Substitutions in a minibinder against lysozyme

The target was a lysozyme from Pseudomonadota, with the sequence: MLKLFSLSSSLSILFLASAHAESQVQLSHVPSQSQVEDFNEPRGASKGVEARPILVIASELIKYFEGWYPSAYDDPAAYCTIGYGHLIALQACASIDLGEFARPLSKGAGAALLEKDTRTARIAVQRYVKVDLSDEQFSALASFTFNVGKEKFADSTLLELVNDGDFDAAANQFGRWIKAKGKVLPGLKDRRACEAALFRGNLQSGKNSTFDRSDCAGLGVASGAGPVIDIFVGE

The starting design was a minibinder of 70 residues: MDEELKEMAQELRKELQKLAEKADDDEDIRDEVKNFYKKERDILREGGDDEDFPKEFLEDMRKEIREVLS

A model of the two together, with the target as the first chain:
Amino acid sequence: MLKLFSLSSSLSILFLASAHAESQVQLSHVPSQSQVEDFNEPRGASKGVEARPILVIASELIKYFEGWYPSAYDDPAAYCTIGYGHLIALQACASIDLGEFARPLSKGAGAALLEKDTRTARIAVQRYVKVDLSDEQFSALASFTFNVGKEKFADSTLLELVNDGDFDAAANQFGRWIKAKGKVLPGLKDRRACEAALFRGNLQSGKNSTFDRSDCAGLGVASGAGPVIDIFVGE
Amino acid sequence: MDEELKEMAQELRKELQKLAEKADDDEDIRDEVKNFYKKERDILREGGDDEDFPKEFLEDMRKEIREVLS
Repeated sequence: MLKLFSLSSSLSILFLASAHAESQVQLSHVPSQSQVEDFNEPRGASKGVEARPILVIASELIKYFEGWYPSAYDDPAAYCTIGYGHLIALQACASIDLGEFARPLSKGAGAALLEKDTRTARIAVQRYVKVDLSDEQFSALASFTFNVGKEKFADSTLLELVNDGDFDAAANQFGRWIKAKGKVLPGLKDRRACEAALFRGNLQSGKNSTFDRSDCAGLGVASGAGPVIDIFVGE
Repeated sequence: MDEELKEMAQELRKELQKLAEKADDDEDIRDEVKNFYKKERDILREGGDDEDFPKEFLEDMRKEIREVLS
């Protein structure tokens, strides 16, 4: 049974890719640095499009939830990772040529990688939002989209409310997006609270640009704006 | 992380890597693949409190991949 455009988000992703991608895969081959760089390069409709920057506090929010590793490591999913959650390869680090990532990153290099990694999310917010956004609103939506994906953002009640200009109701939507594959994740709950606070303009820069999760805790993210949303399903 | 769970995650990633390589000129598919991996990482970081959660997630995803490929 073929339902290309009615599938769940997880099924849609896999279905589209499987229709394209049956041949050519080297399971035992270590990807080269150039193959890794090609995977991460912008292509298609977003090539050459200028992405609006996010606020420093939003970058610090993302950095806090992604964590910092100056040397390449295998994340819990066994993907070779570095910096602020930058994906080097879909394999263990020992299976690839690390190239420039064989040496520790500076914080500045890690921040530059994160800037590149948020590009698609920033462009998606620019494309789908039809109203003017403050820098705080843009930054919060970009952080949200970076975490849940542009397809889920595009179809969300959150985006609908933003485009209606109902920013209070939109801010209340963040706290719904806390479940993954049937389970409420405390980390998502905390992340959504910080993003909602940022969207409302209630998140202040910490001293020396540091971010502390406690900066979000007292800001009153509404948990009752509707049913809980699974980030793999959306609404 | 349990060695069994690591093996299951690695098998799923190989399947997704095949899909990502075939979709190399489709920006939307490439972005969805990257976003899927970020979501999987979030699940595995949190799932340590429920020993069966990562296994159940991985089995569901493998079943879905199998159905798409069939």

All structures and outcomes described here were computed predictions, unverified by measurement.

The starting design served as the first template, the best design so far on which each step was built. Changing binder Arg30 to Tyr and Asp50 to Ser made computed binding go down. Arg30, in helix 2, had hydrogen-bonded to the backbone of target Asp38 and Phe39, while Asp50, in a loop, had formed a salt bridge with target Lys183. The variant could not be placed reliably, so its contacts were unknown and neither substitution could be singled out.

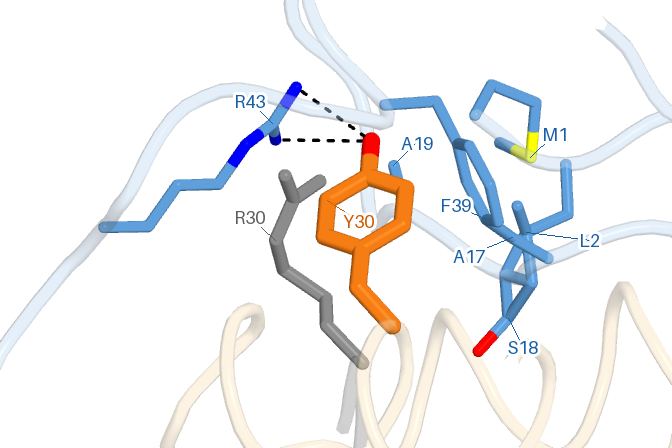
Arg30 to Tyr, with the old side chain in gray, the new one in orange, and target residues, including Phe39 and Arg43, in blue. The close-ups each come from a single predicted structure, whose polar contacts are dashed; some don't hold up in repeat predictions, and the text doesn't count them.

Next, binder Lys22 to Asn, in helix 1, left predicted affinity about the same. The lysine had rested against target Ala21 and Ser23, whereas the asparagine found no lasting partner. The binder shifted and its Arg45 gained a hydrogen bond to target Tyr73, perhaps offsetting the loss. The template was unchanged.

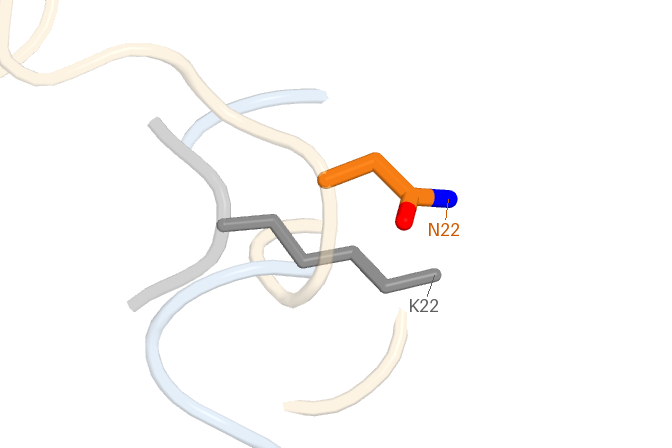
Lys22 to Asn, with the old binder laid onto the new pose and no target residue near enough to draw.

With binder Asp24 to Lys and Ile29 to Leu, the modelled interface improved greatly, and this variant became the template. Local contacts did not explain the gain: loop position 24 lost its backbone hydrogen bond to target Arg43, and position 29 in helix 2 lost contact with target Ala17. The binder did resettle, however, with its Leu16 packing against target Leu90 and its Gln17 bonding to that residue's backbone. The new seating may have been the benefit.

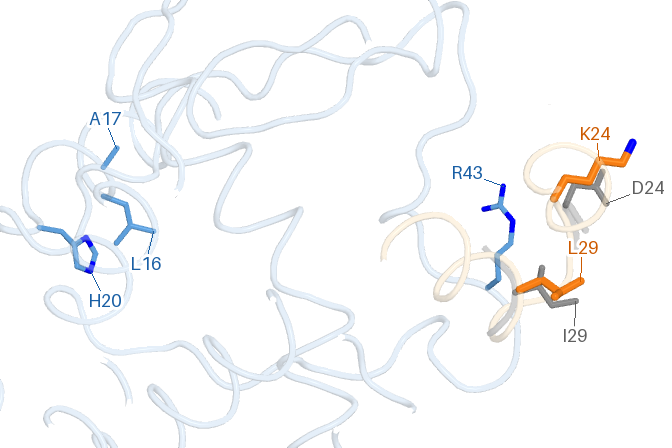
Asp24 to Lys and Ile29 to Leu, with target Leu16, Ala17, His20 and Arg43.

Binder Gln17 to Ile was then paired with Glu56 to Asp, and predicted affinity decreased sharply. Isoleucine still touched target Leu90 from helix 1, but its hydrocarbon side chain could not replace glutamine's hydrogen bond. Position 56, in helix 3, had no stable target contact in either form, making the lost bond the likelier cause. Neither substitution was kept.

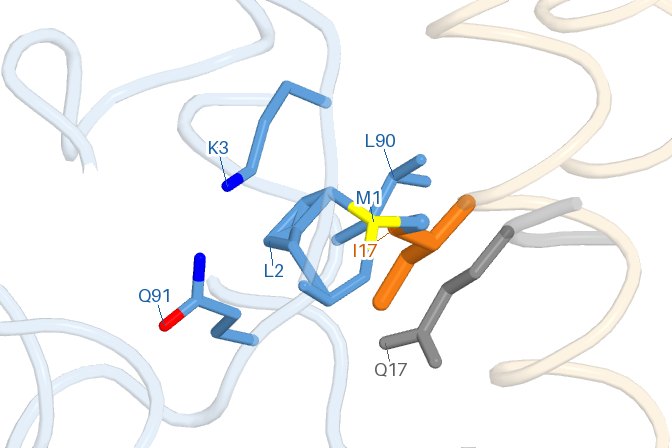
Gln17 to Ile, with target residues including Leu90 and Gln91.

A variant carrying binder Arg13 to Tyr and Asp42 to Glu was predicted to bind far more weakly and was discarded. Arg13, in helix 1, had bonded to the backbone of target Ala78 and lain against target Tyr79, Leu90 and Gln91, whereas Asp42 had only grazed the target. Losing the arginine plausibly mattered more, but no dependable pose emerged to support this.

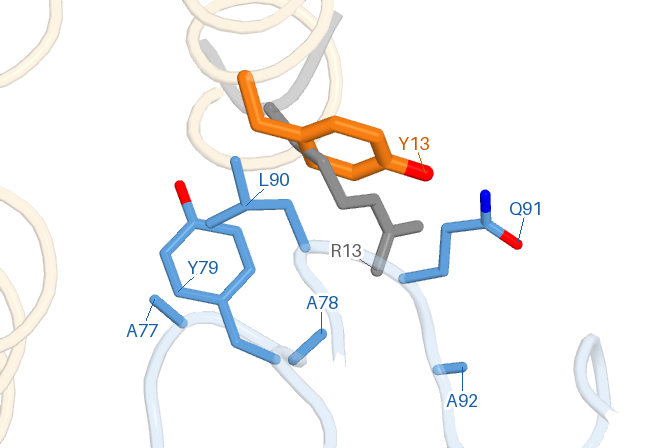
Arg13 to Tyr, with the variant laid onto the earlier pose near target Ala78, Tyr79, Leu90 and Gln91.

Binder Val33 to Leu, in helix 2, made little difference to computed binding. Valine had touched target Phe39, and leucine, although larger, held no steady contact. Elsewhere, binder Asn35 gained a bond to the backbone of target Asn147 while binder Leu16 left target Leu90, apparently part of an even exchange. The template retained valine.

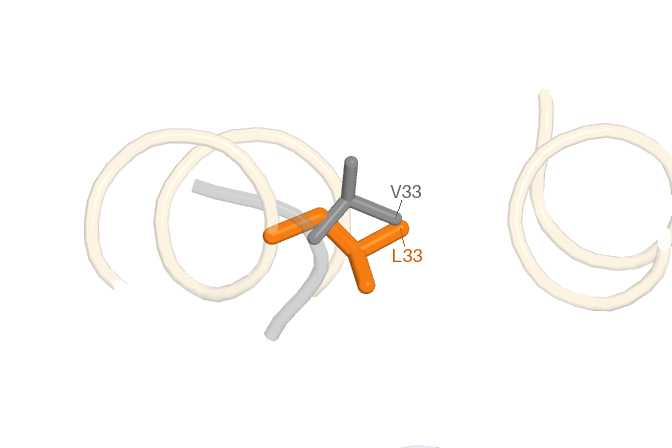
Val33 to Leu, with the old binder laid onto the new pose and no target residue within drawing range.

The next step, binder Asp42 to Gln, increased predicted affinity. From helix 2, the aspartate had merely brushed target Asn147, Leu185 and Leu188, but glutamine packed against Leu188. A longer, uncharged side chain probably suited this leucine-lined patch better than a carboxylate, which is costly to remove from water. Gln42 entered the template.

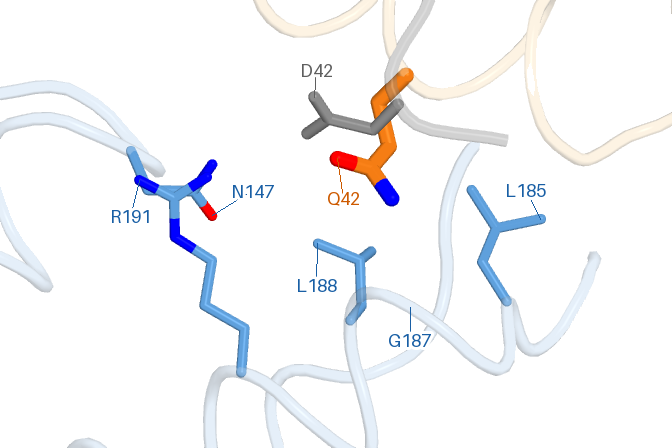
Asp42 to Gln, with target Asn147, Leu185, Gly187, Leu188 and Arg191.

When binder Gln17 to Asp was combined with Asp26 to Asn, computed binding went down steeply, and the template stood. Gln17 had bonded to the backbone of target Leu90, and loop residue Asp26 to target His20. The variant's placement was uncertain, but aspartate, like the earlier isoleucine, lacks glutamine's hydrogen-bond donor, which may have contributed to both results.

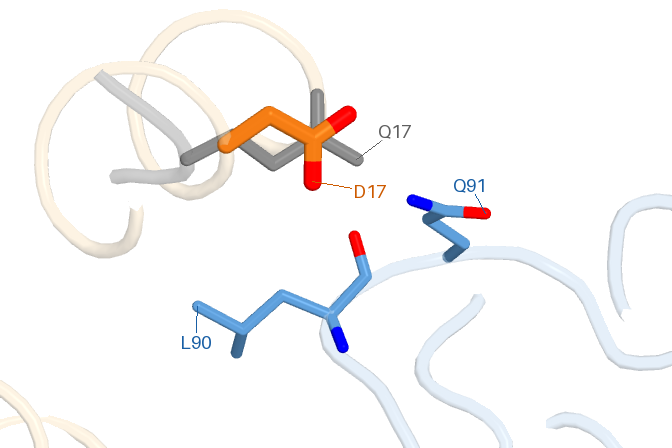
Gln17 to Asp, with the variant laid onto the earlier pose beside target Leu90 and Gln91.

Shortening binder Arg30 to Ala was expected neither to help nor to hurt appreciably. Hydrogen bonds to the backbone of target Asp38, Phe39 and Glu41 vanished and the pose shifted, though alanine still touched Phe39. Removing a positive charge from beside target Arg43 may have compensated. The substitution was not adopted.

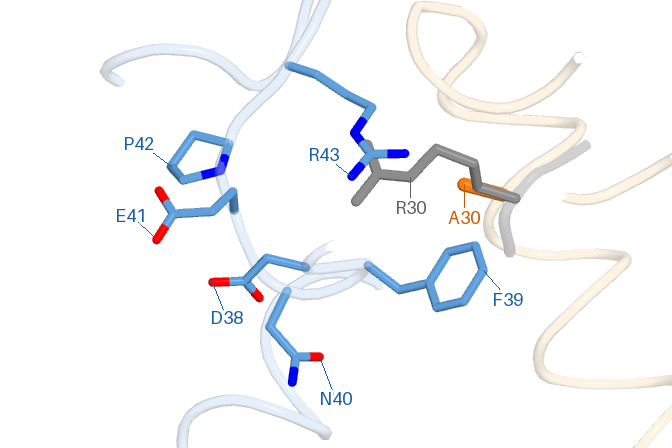
Arg30 to Ala, with the target segment from Asp38 to Arg43.

After binder Asp31 to Asn, in helix 2, the modelled interface deteriorated severely. Aspartate had packed against target Thr120 and Lys150, which asparagine scarcely reached, and the binder moved, shedding contacts along helix 1. Because the two side chains are similar in size, the negative charge near Lys150 was probably what mattered. The template kept Asp31.

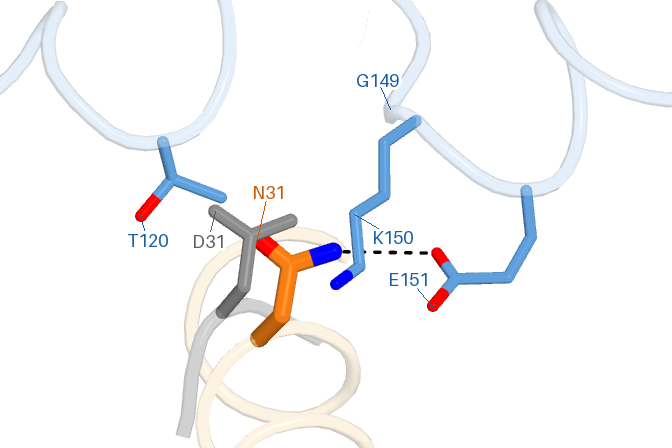
Asp31 to Asn, with target Thr120, Gly149, Lys150 and Glu151.

Binder Lys38 to Arg and Phe53 to Tyr gave a design predicted to bind more tightly, which became the template. In helix 2, Arg38 preserved the packing against target Phe146 and added a hydrogen bond to its backbone. In helix 3, Tyr53 stayed against target Lys181 and Lys183 while its hydroxyl allowed a bond to the backbone of target Ala180. Either or both could have supplied the gain.

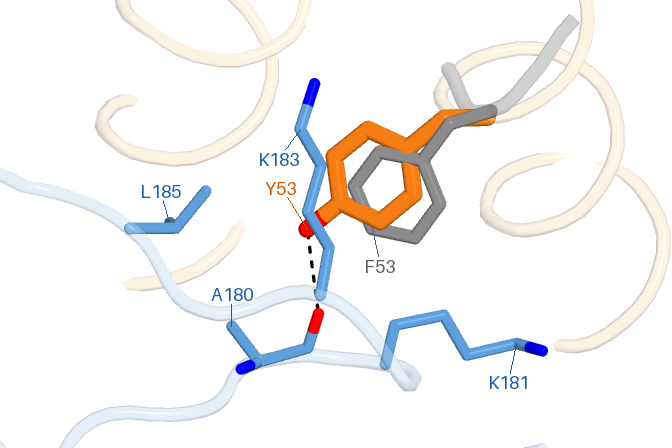
Phe53 to Tyr, with target Ala180, Lys181, Lys183 and Leu185.

Together, binder Asp25 to Thr and Asn35 to Asp were expected to hurt badly, and both were dropped. Loop position 25 lost only a glancing contact with target Arg43. Asn35, in helix 2, had bonded to the backbone of target Phe146 and Asn147, whereas aspartate simply lay against target Gly149 in a shifted pose. Loss of the amide's donor group was a plausible cause.

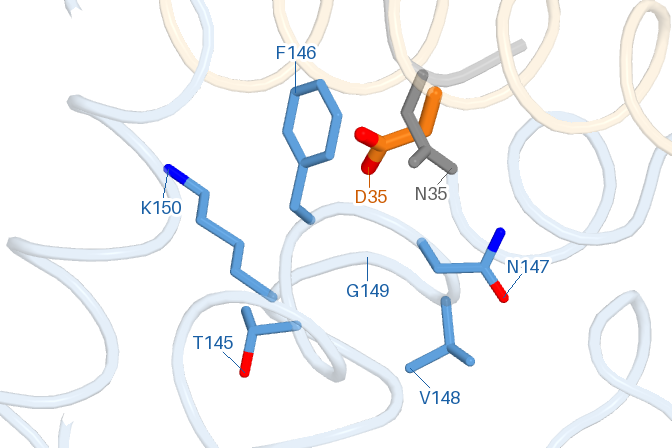
Asn35 to Asp, with the target segment from Thr145 to Lys150.

Binder Arg41 to Tyr, made alongside Glu64 to Met, brought a large decrease in predicted affinity. Arg41, in helix 2, had formed a salt bridge with target Glu66 and hydrogen bonds to its backbone and to target Tyr73. Tyrosine offered only packing against target Pro76, and the binder shifted. Position 64 had no persistent contact before or after, so the lost arginine seemed the main cause. The template was retained.

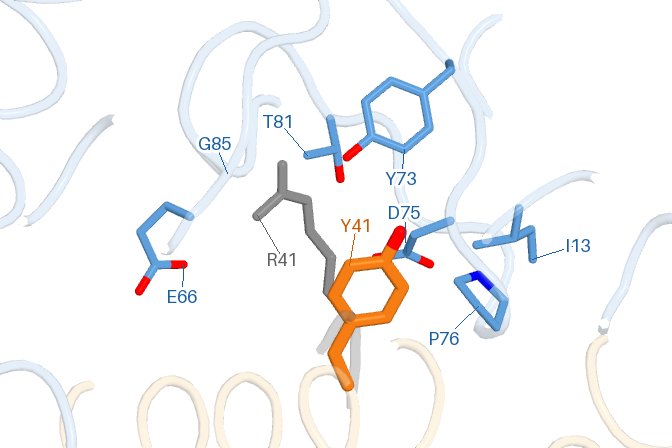
Arg41 to Tyr, with target residues including Glu66, Tyr73, Asp75 and Pro76.

With binder Glu27 to Leu and Tyr37 to Asp, both in helix 2, computed binding went far down, and the pair was set aside. Leucine lost glutamate's hydrogen bonds to target Ala45 and Ser46. Aspartate lost tyrosine's bonds to target Thr81 and Gly85 and put a negative charge near target Asp75. The pose moved, and the two effects could not be separated.

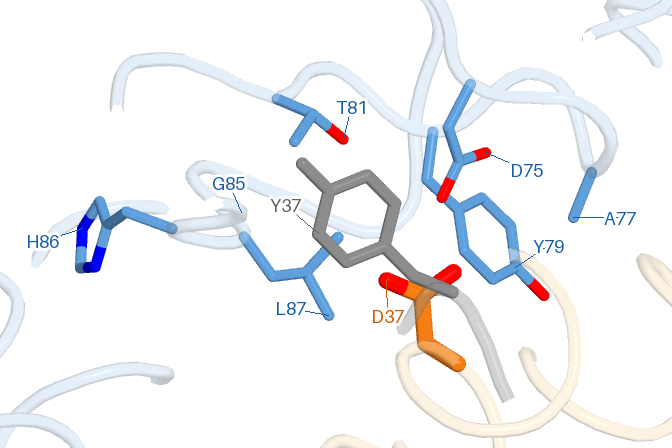
Tyr37 to Asp, with target residues including Asp75, Tyr79, Thr81 and Gly85.

Binder Tyr37 to Ala, made alone, improved the modelled interface and was carried forward. Alanine kept only the contact with target Tyr79, but binder Arg41 took over the bonds to target Thr81 and Gly85 and gained a salt bridge with target Asp75. Removing the ring apparently made room for the arginine. That bridge had also appeared with aspartate at position 37, where charge repulsion or the loss of binder Glu27 may have outweighed it.

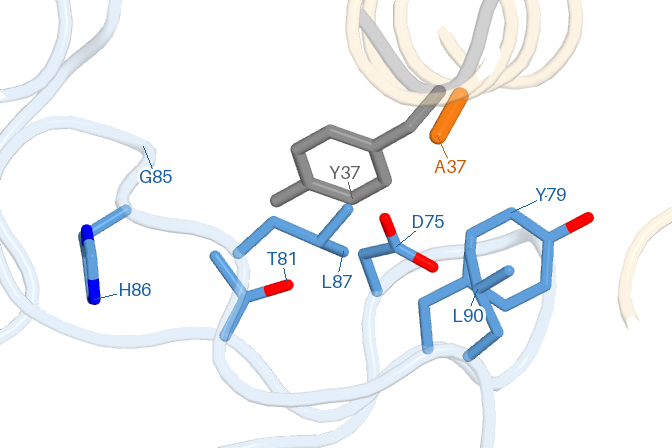
Tyr37 to Ala, with target residues including Asp75, Tyr79, Thr81 and Gly85.

The best design overall combined Asp24 to Lys, Ile29 to Leu, Tyr37 to Ala, Lys38 to Arg, Asp42 to Gln and Phe53 to Tyr. It was predicted to bind far more tightly than the starting design, through a confidently modelled interface. Its sequence was: MDEELKEMAQELRKELQKLAEKAKDDEDLRDEVKNFARKERQILREGGDDEDYPKEFLEDMRKEIREVLS

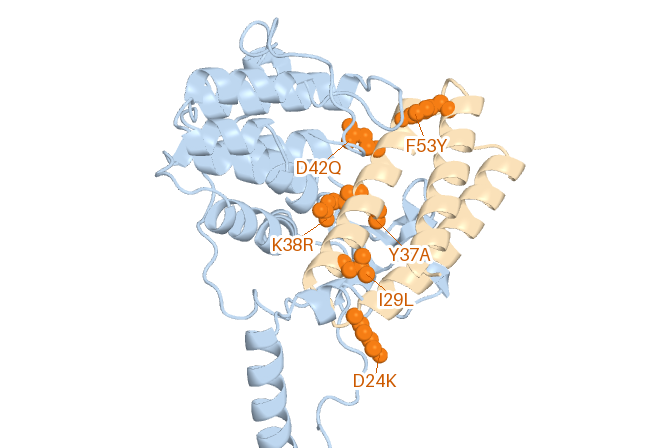
The whole final complex, with the target in pale blue, the binder in pale orange, and side chains differing from the start as orange spheres.

Against this lysozyme, the predictions favored an interface carried by binder helix 2. Its charges complemented the target's, with Asp31 beside target Lys150 and Arg41 bridging target Glu66 and Asp75, apparently aided by a small, neutral residue at binder position 37. Hydrogen-bond donors at binder positions 35 and 38 suited the backbone around target Phe146, and a neutral Gln42 suited target Leu188. On the flanks, the favored designs kept binder Arg13, Gln17, Glu27 and Tyr53, each bonded to the target's backbone, although these positions, like 35 and 38, were changed only in pairs.

The predictions argued against neutralizing binder Asp31 and, less directly, against replacing Arg13 or Arg41 with tyrosine or placing aspartate at binder positions 17, 35 or 37. Alanine at position 30 was tolerated despite the bonds it removed, so a contact's presence in the model did not by itself establish its importance.